# Side-chain changes in a minibinder against a SIAH1-like ligase

The target was E3 ubiquitin-protein ligase SIAH1-like isoform X1 from Diorhabda.

Target sequence: MVSRSNMENSLEKMLLEELSCPACYNYMSPPINQCQEGHSICHECFNQVKICPTCRGKKSESCRNYSLEAIYRVLNIPCRNQFLGCDFISTGAYINNHQKYCWFRKNKCPFYNYDNCHWEDSMNNLKDHLTREHSNNFYQKERQKFVSQNFKKIKGYHYIFAIMFAHGVYFRLTWEVQEPGGLTRWAVQYMGDPAEAELYSYKLEINKFIESKHSLVPLTYISTCEVKPEKGKFENHRCFYIHKYQLDEYCSSKGDLHYKITIYSSESTDGLSDPIKEFEQKLKQRKNNALAVIKEED

Starting minibinder sequence: MTREEIIERILELAKNMGSRGTLQEAAQILAEIKRDPAFKERFLEELVEQGEEVIRAMRRYRREGNKDGNELLALLLKMFD

Co-folded model of the target and the binder:
Amino acid sequence: MVSRSNMENSLEKMLLEELSCPACYNYMSPPINQCQEGHSICHECFNQVKICPTCRGKKSESCRNYSLEAIYRVLNIPCRNQFLGCDFISTGAYINNHQKYCWFRKNKCPFYNYDNCHWEDSMNNLKDHLTREHSNNFYQKERQKFVSQNFKKIKGYHYIFAIMFAHGVYFRLTWEVQEPGGLTRWAVQYMGDPAEAELYSYKLEINKFIESKHSLVPLTYISTCEVKPEKGKFENHRCFYIHKYQLDEYCSSKGDLHYKITIYSSESTDGLSDPIKEFEQKLKQRKNNALAVIKEED
Amino acid sequence: MTREEIIERILELAKNMGSRGTLQEAAQILAEIKRDPAFKERFLEELVEQGEEVIRAMRRYRREGNKDGNELLALLLKMFD
């Protein structure tokens, strides 16, 4: 038992060494390029170097190491940010996607292009940065009230970004309005791995302000969070669209629009349903539907 | 990996959820399956077939306080949408 486990660990380590780029020492992901003498080089370094860093030979424009690429896809590969604190390990089929969204990789401040902030560090240090430099647009609650001042009188194009830290992760609240045209929209966007965005949902509530203390039916929108897009302000599938003039009756007497954002995690049980029983029911429903289809064909 | 191997992998993860890394892998696999309706239908067929084993694992995760297993259940529920 111990000797077999030690052999497997030794082999895995040797394969990881073979996957290491000789120029940058990162694990090479497909496409894995080669020089004319057969030395493997990661795609990024291949495009940057003039000659092979191992033998100083010529590069081969079309030569790939398909055997190493096949090994890459099945081997357990540590995240390239391992030494910065990331403990994620997965096969090559999935490690590249993780590395795009790794919280330990160096990232620019979310307000880089908005606020000309030049902060760049791992996401581990982002909370302290946002607290120090962006406190007016950073919120550390899963439920937050907002006010759009002078909403009724908005002209031209306006937008706002805010960052919410909730459930141990970061979200971007984005909002925009365009006059003329009257289109307004909100979204809450998960700032991590897109595959995880479905773990989170949000509720937008807009209540009519009444001086008489009588409650009005709130305007409510509930959706899973968007994936934060690489470019632009919205993904367009899970945002709330409404014509600005439909919100006029929700404004205060000063013309301000008050709204509330609540962010939920799917690991919460606030809904009071038993998720295991719900899962059982969904399996039974699908099994019964399949049997009904078979009977119709017969 | 073939589509059948991907389905086998996610169902193995569902029955044996352990580390944080495996939840992240499971989430990535489920997102990939969801992108193609035919792939999703094939996955749901096999999930139904192995449903009792998955339910036993989910009860074990609840009993043991395994947060990653409980979170995987939420992801699996969304596959029926």

All structures here were modelled, so every effect on binding is a prediction rather than a measurement.

## L44->S + M58->L + L76->Y

In the starting design, which served as the first baseline, binder L44 lay against target R286, M58 against target I276, and L76 against target F279. Relative to that baseline, the three changes were predicted to strongly disfavor complex formation.

The variant could not be placed reliably on the target. Serine may have given up useful packing, or tyrosine may have been too bulky and polar beside target F279, but their effects could not be separated. The baseline stood.

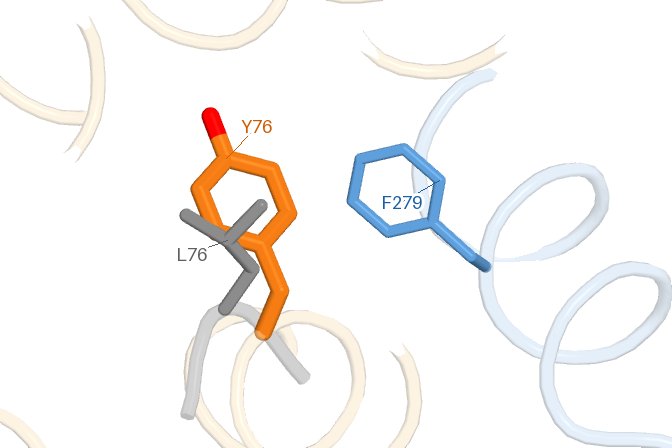
L76->Y near target F279, with the variant laid onto the earlier pose, the old side chain in gray, the new one in orange and the target in blue. Only one of the repeated predictions is pictured each time, with dashes for its possible hydrogen bonds; the text follows the consensus of the predictions, so the two can differ.

## E25->P

Binder E25, in helix 2, had no consistent contact with the target. The E25->P variant's predicted affinity was about the same as the baseline's.

Proline made no lasting contact either, although the binder shifted on the target. Proline often disrupts helices, so the tolerance may mean that this stretch contributed little to that interface. The change was not kept.

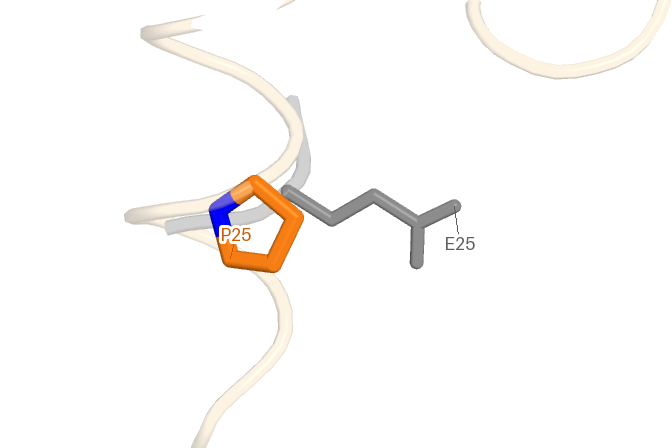
E25->P, with the old binder laid onto the new pose and no target residue near enough to draw.

## G51->V

Binder G51, in helix 3, only grazed target L283. Following G51->V, the modelled complex showed impaired binding.

No dependable arrangement emerged. A plausible reading is that glycine let the helix approach the target closely, leaving no room for a branched side chain. G51 stayed.

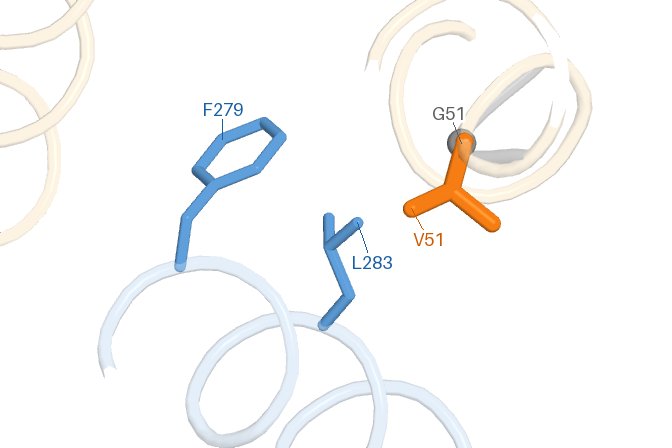
G51->V laid onto the earlier pose, beside target F279 and L283.

## I29->L + R59->W + L77->M

Binder I29 had no regular target partner. Binder R59 rested on target I276 and formed a salt bridge with E280, while binder L77 touched target P275, E278, F279 and K282. For this combination, predicted binding held roughly steady.

The pose moved, with binder L29 still unengaged. The tryptophan lost the salt bridge but met target L199, I276 and K277, and the methionine kept the leucine's partners except P275. New packing may have offset the lost charge pair. None of these changes was carried forward.

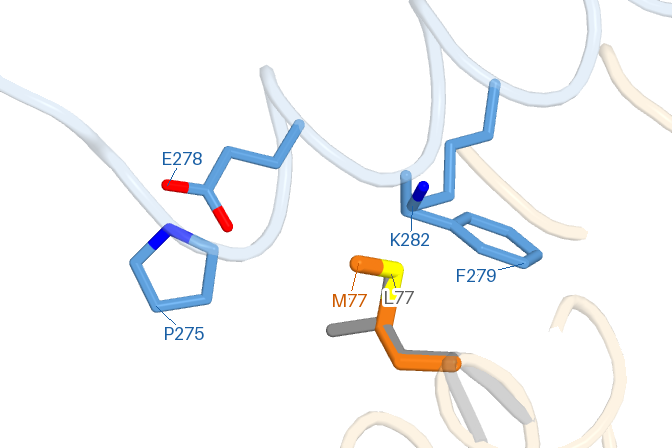
L77->M among target P275, E278, F279 and K282, with the old binder laid onto the new pose.

## Q28->F + V48->A + K67->R

Binder V48, in helix 3, leaned on target R286 and K287, whereas Q28 in helix 2 and K67 in helix 4 had no firm hold on the target. When the variant was scored against the baseline, its predicted binding was judged better.

Binder F28 settled against target Y94 and N97, and A48 retained only target K287. Binder R67 lay against target H167 and hydrogen-bonded to its backbone. Elsewhere, binder M1 reached target Y94, R20 formed a salt bridge with target E196, and Q24 hydrogen-bonded to target H98.

The benefit probably came from extending the interface beyond the target's C-terminal helix, though no single change could be credited. This variant became the baseline.

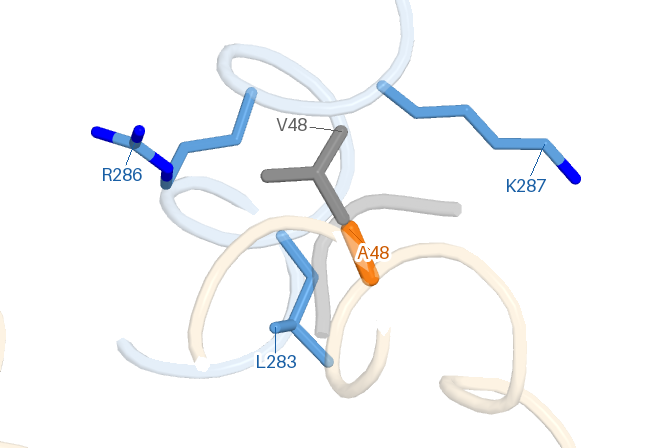
V48->A with target L283, R286 and K287.

## L44->V + R59->Q + L75->V

Binder L44 contacted target R286, R59 still engaged target I276 and E280, and L75 in helix 4 touched target L199. Relative to the baseline, these changes seemed in the model to disfavor complex formation.

The binder's placement was too uncertain to read contacts from. Glutamine cannot form a salt bridge and valine has less reach than leucine, so any of the three could have contributed. All were dropped.

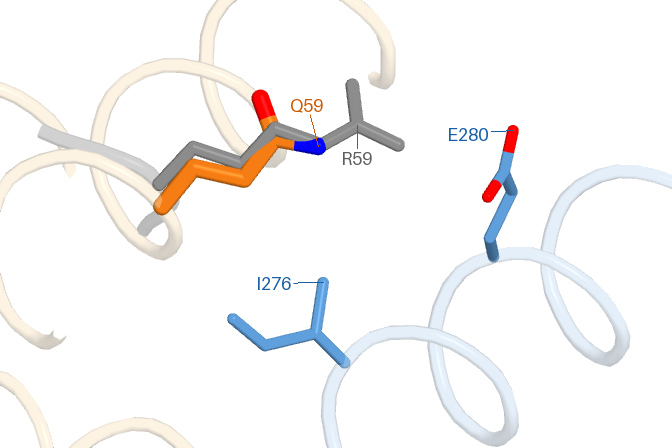
R59->Q with target I276 and E280.

## E71->K

Binder E71, in helix 4, touched target L199 and hydrogen-bonded to Y200, with its carboxylate near that of target E267. The E71->K variant's computed affinity was much higher than the baseline's.

Lysine kept the hydrogen bond to target Y200, added one to the H167 backbone, and lay against L199, Y200 and E267. Binder R67 lost its own bond to that backbone. Binder Q24 gave up a hydrogen bond to the target Y101 backbone, but gained bonds to target D193 and the N97 backbone, plus packing against H98.

Because this change was made alone, the gain could be traced to it. Most likely, reversing the charge relieved repulsion from target E267 while supplying a donor for a backbone carbonyl. K71 joined the baseline.

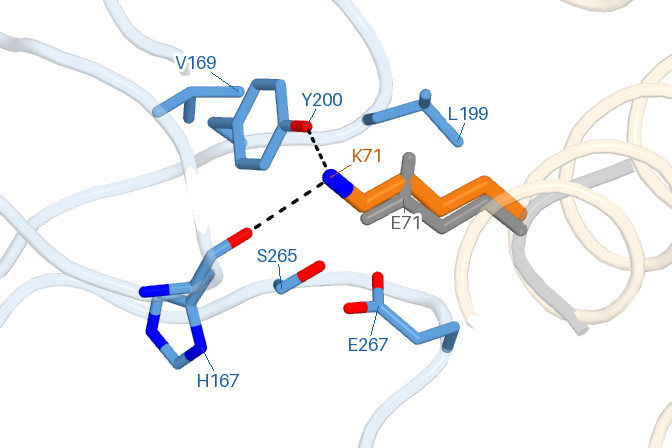
E71->K among target H167, V169, L199, Y200, S265 and E267.

## D68->Y + N70->R + K71->R

In binder helix 4, D68 had no settled contact, N70 touched target E267, and K71 sat among target H167, L199, Y200 and E267. Following these changes, the complex showed improved predicted binding.

Binder R71 preserved the lysine's contacts and added a salt bridge with target E267. Binder R70 touched that glutamate too, while Y68 found no regular partner. Binder A27 picked up target E196, and R67 traded packing against target H167 for a renewed backbone hydrogen bond.

Arginine's broad guanidinium group may have served several partners more easily than lysine could, although K71->R was never tried alone. All three changes entered the baseline.

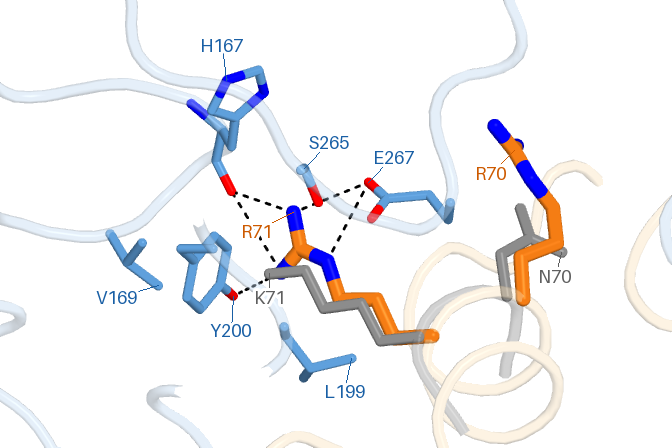
K71->R and N70->R with target H167, L199, Y200 and E267.

## V54->F

Binder V54, in helix 3, sat against target F279. For V54->F, computed binding was essentially steady.

The larger ring only brushed target F279. Binder M58 gained contact with that residue, and binder R67 lost its bond to the target H167 backbone. Extra bulk apparently brought no better fit, and V54 was retained.

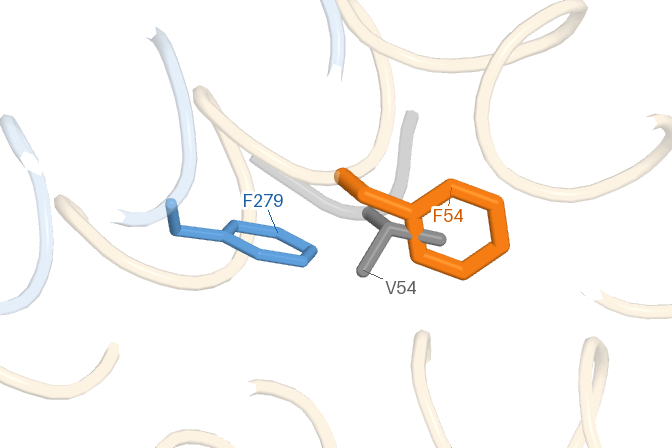
V54->F beside target F279.

## F28->L + R59->I + L75->P

Binder F28 lay on target Y94 and N97, R59 engaged target I276 and E280, and L75 touched target E198 and L199. Scored against the baseline, the variant's modelled binding was judged far worse.

No trustworthy pose was found. Proline could have distorted helix 4, but losing the aromatic ring or the salt bridge might also have mattered. The baseline was unchanged.

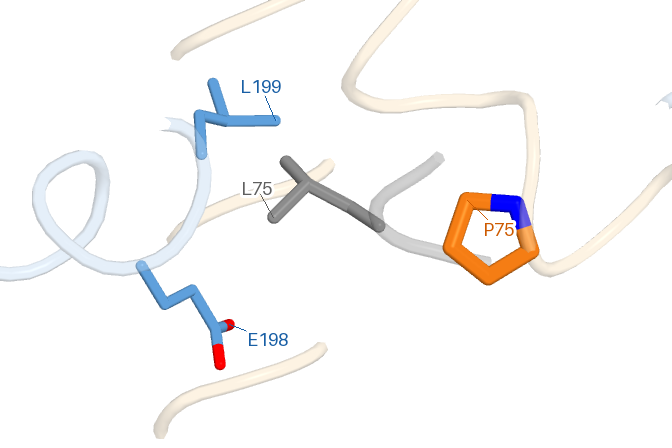
L75->P laid onto the earlier pose, near target E198 and L199.

## Q24->S + A27->L + L73->F

Binder Q24 hydrogen-bonded to target H98, D193 and the N97 backbone. Binder A27 sat against target A195 and E196, and L73 against target P275, I276 and F279. Relative to the baseline, this set was predicted to disfavor complex formation severely.

The model gave no convincing complex. Serine was perhaps too short for the glutamine's hydrogen bonds, and the two larger residues may have crowded snug sites. The variant was discarded.

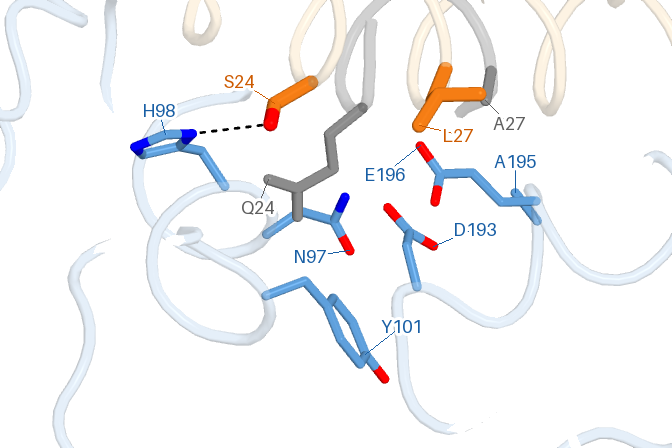
Q24->S and A27->L with target N97, H98, Y101, D193, A195 and E196.

## L23->N + R62->I + K78->H

Binder L23 skimmed target E196 and L199, R62 formed a salt bridge with target D274 and touched I276, and K78 rested on target E198. This variant's expected affinity was far lower than the baseline's.

Its position on the target was unresolved. Removing the charge pair was one possible cause, and placing polar asparagine in helix 2 was another. The baseline remained.

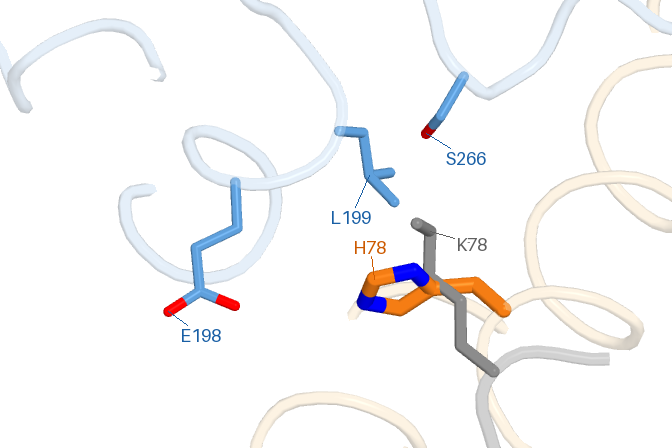
K78->H with target E198, L199 and S266.

## I55->L

Binder I55, in helix 3, contacted target F279, E280 and L283. Following I55->L, the modelled complex showed practically unchanged binding.

Leucine reached the same partners, although binder F80 lost touch with target L283. The site seemed to accept either aliphatic shape, and I55 stayed.

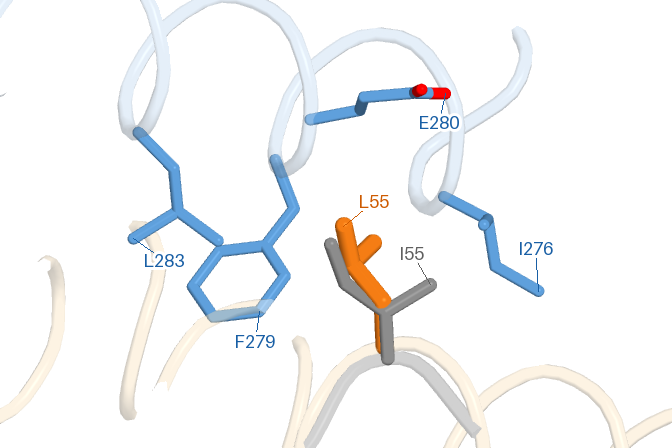
I55->L with target I276, F279, E280 and L283.

## R20->M + F28->M + L77->Y

Binder R20 lay against target W103 and hydrogen-bonded to the G168 backbone. Binder F28 touched target Y94 and N97, and L77 touched target P275, E278, F279 and K282. For these changes, predicted binding was much lower.

Binder M20 kept the packing but lost the hydrogen bond, M28 kept the phenylalanine's partners, and Y77 lost target P275. Binder M1 also left target Y94, and Q24 lost its packing against target H98 and its bond to D193, although binder I55 gained target I276. A loosened polar network around helix 2 may explain the drop, but no one change could be blamed. None was kept.

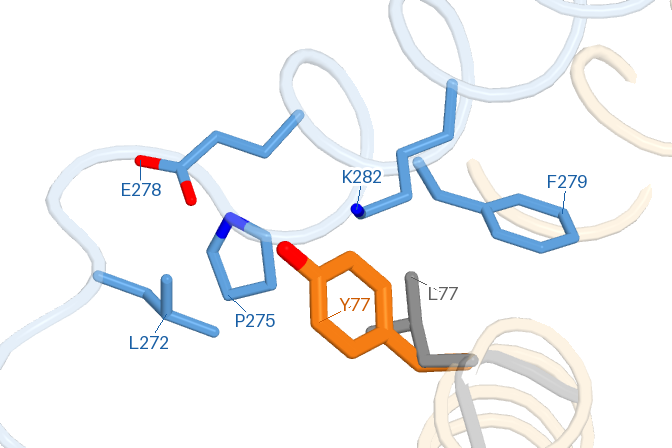
L77->Y with target L272, P275, E278, F279 and K282.

## The resulting design

The best design overall carried Q28->F + V48->A + K67->R + D68->Y + N70->R + E71->R. It was predicted to bind far better than the start, with a confidently modelled interface.

Final sequence: MTREEIIERILELAKNMGSRGTLQEAAFILAEIKRDPAFKERFLEELAEQGEEVIRAMRRYRREGNRYGRRLLALLLKMFD

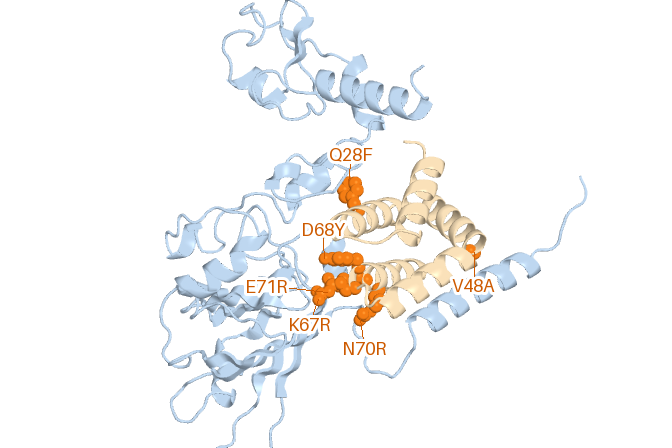
The final complex, with the target in pale blue, the binder in pale orange and side chains that differ from the start as orange spheres.

## What this target wants from a binder

The predictions favored a hydrophobic face against the target's C-terminal helix, centered on I276, F279 and L283. Binder L47, V54, I55, M58, L73, L76, L77 and F80 supplied it. Around that face, binder E41, R59 and R62 paired with target R286, E280 and D274, respectively, although the R59 bridge was dispensable in the variant carrying tryptophan there.

The clearest preference was for a long, positive side chain at binder position 71, beside target E267, Y200 and the H167 backbone. The better models also engaged binder helix 2, with an aromatic residue at 28 against target Y94, hydrogen-bonding side chains at 20 and 24, and a small residue at 27. Binder E25 and I29 ended up touching target Y94 too, so their early tolerance of change may not carry over.

The predictions argued directly against glutamate at binder position 71 and valine at 51, and showed no gain from phenylalanine at 54 or leucine at 55. On the weaker evidence of grouped changes, they also discouraged proline in helix 4, shortening L44 or Q24, removing the charge of R20 or R62, and putting aromatic rings in place of L73, L76 or L77.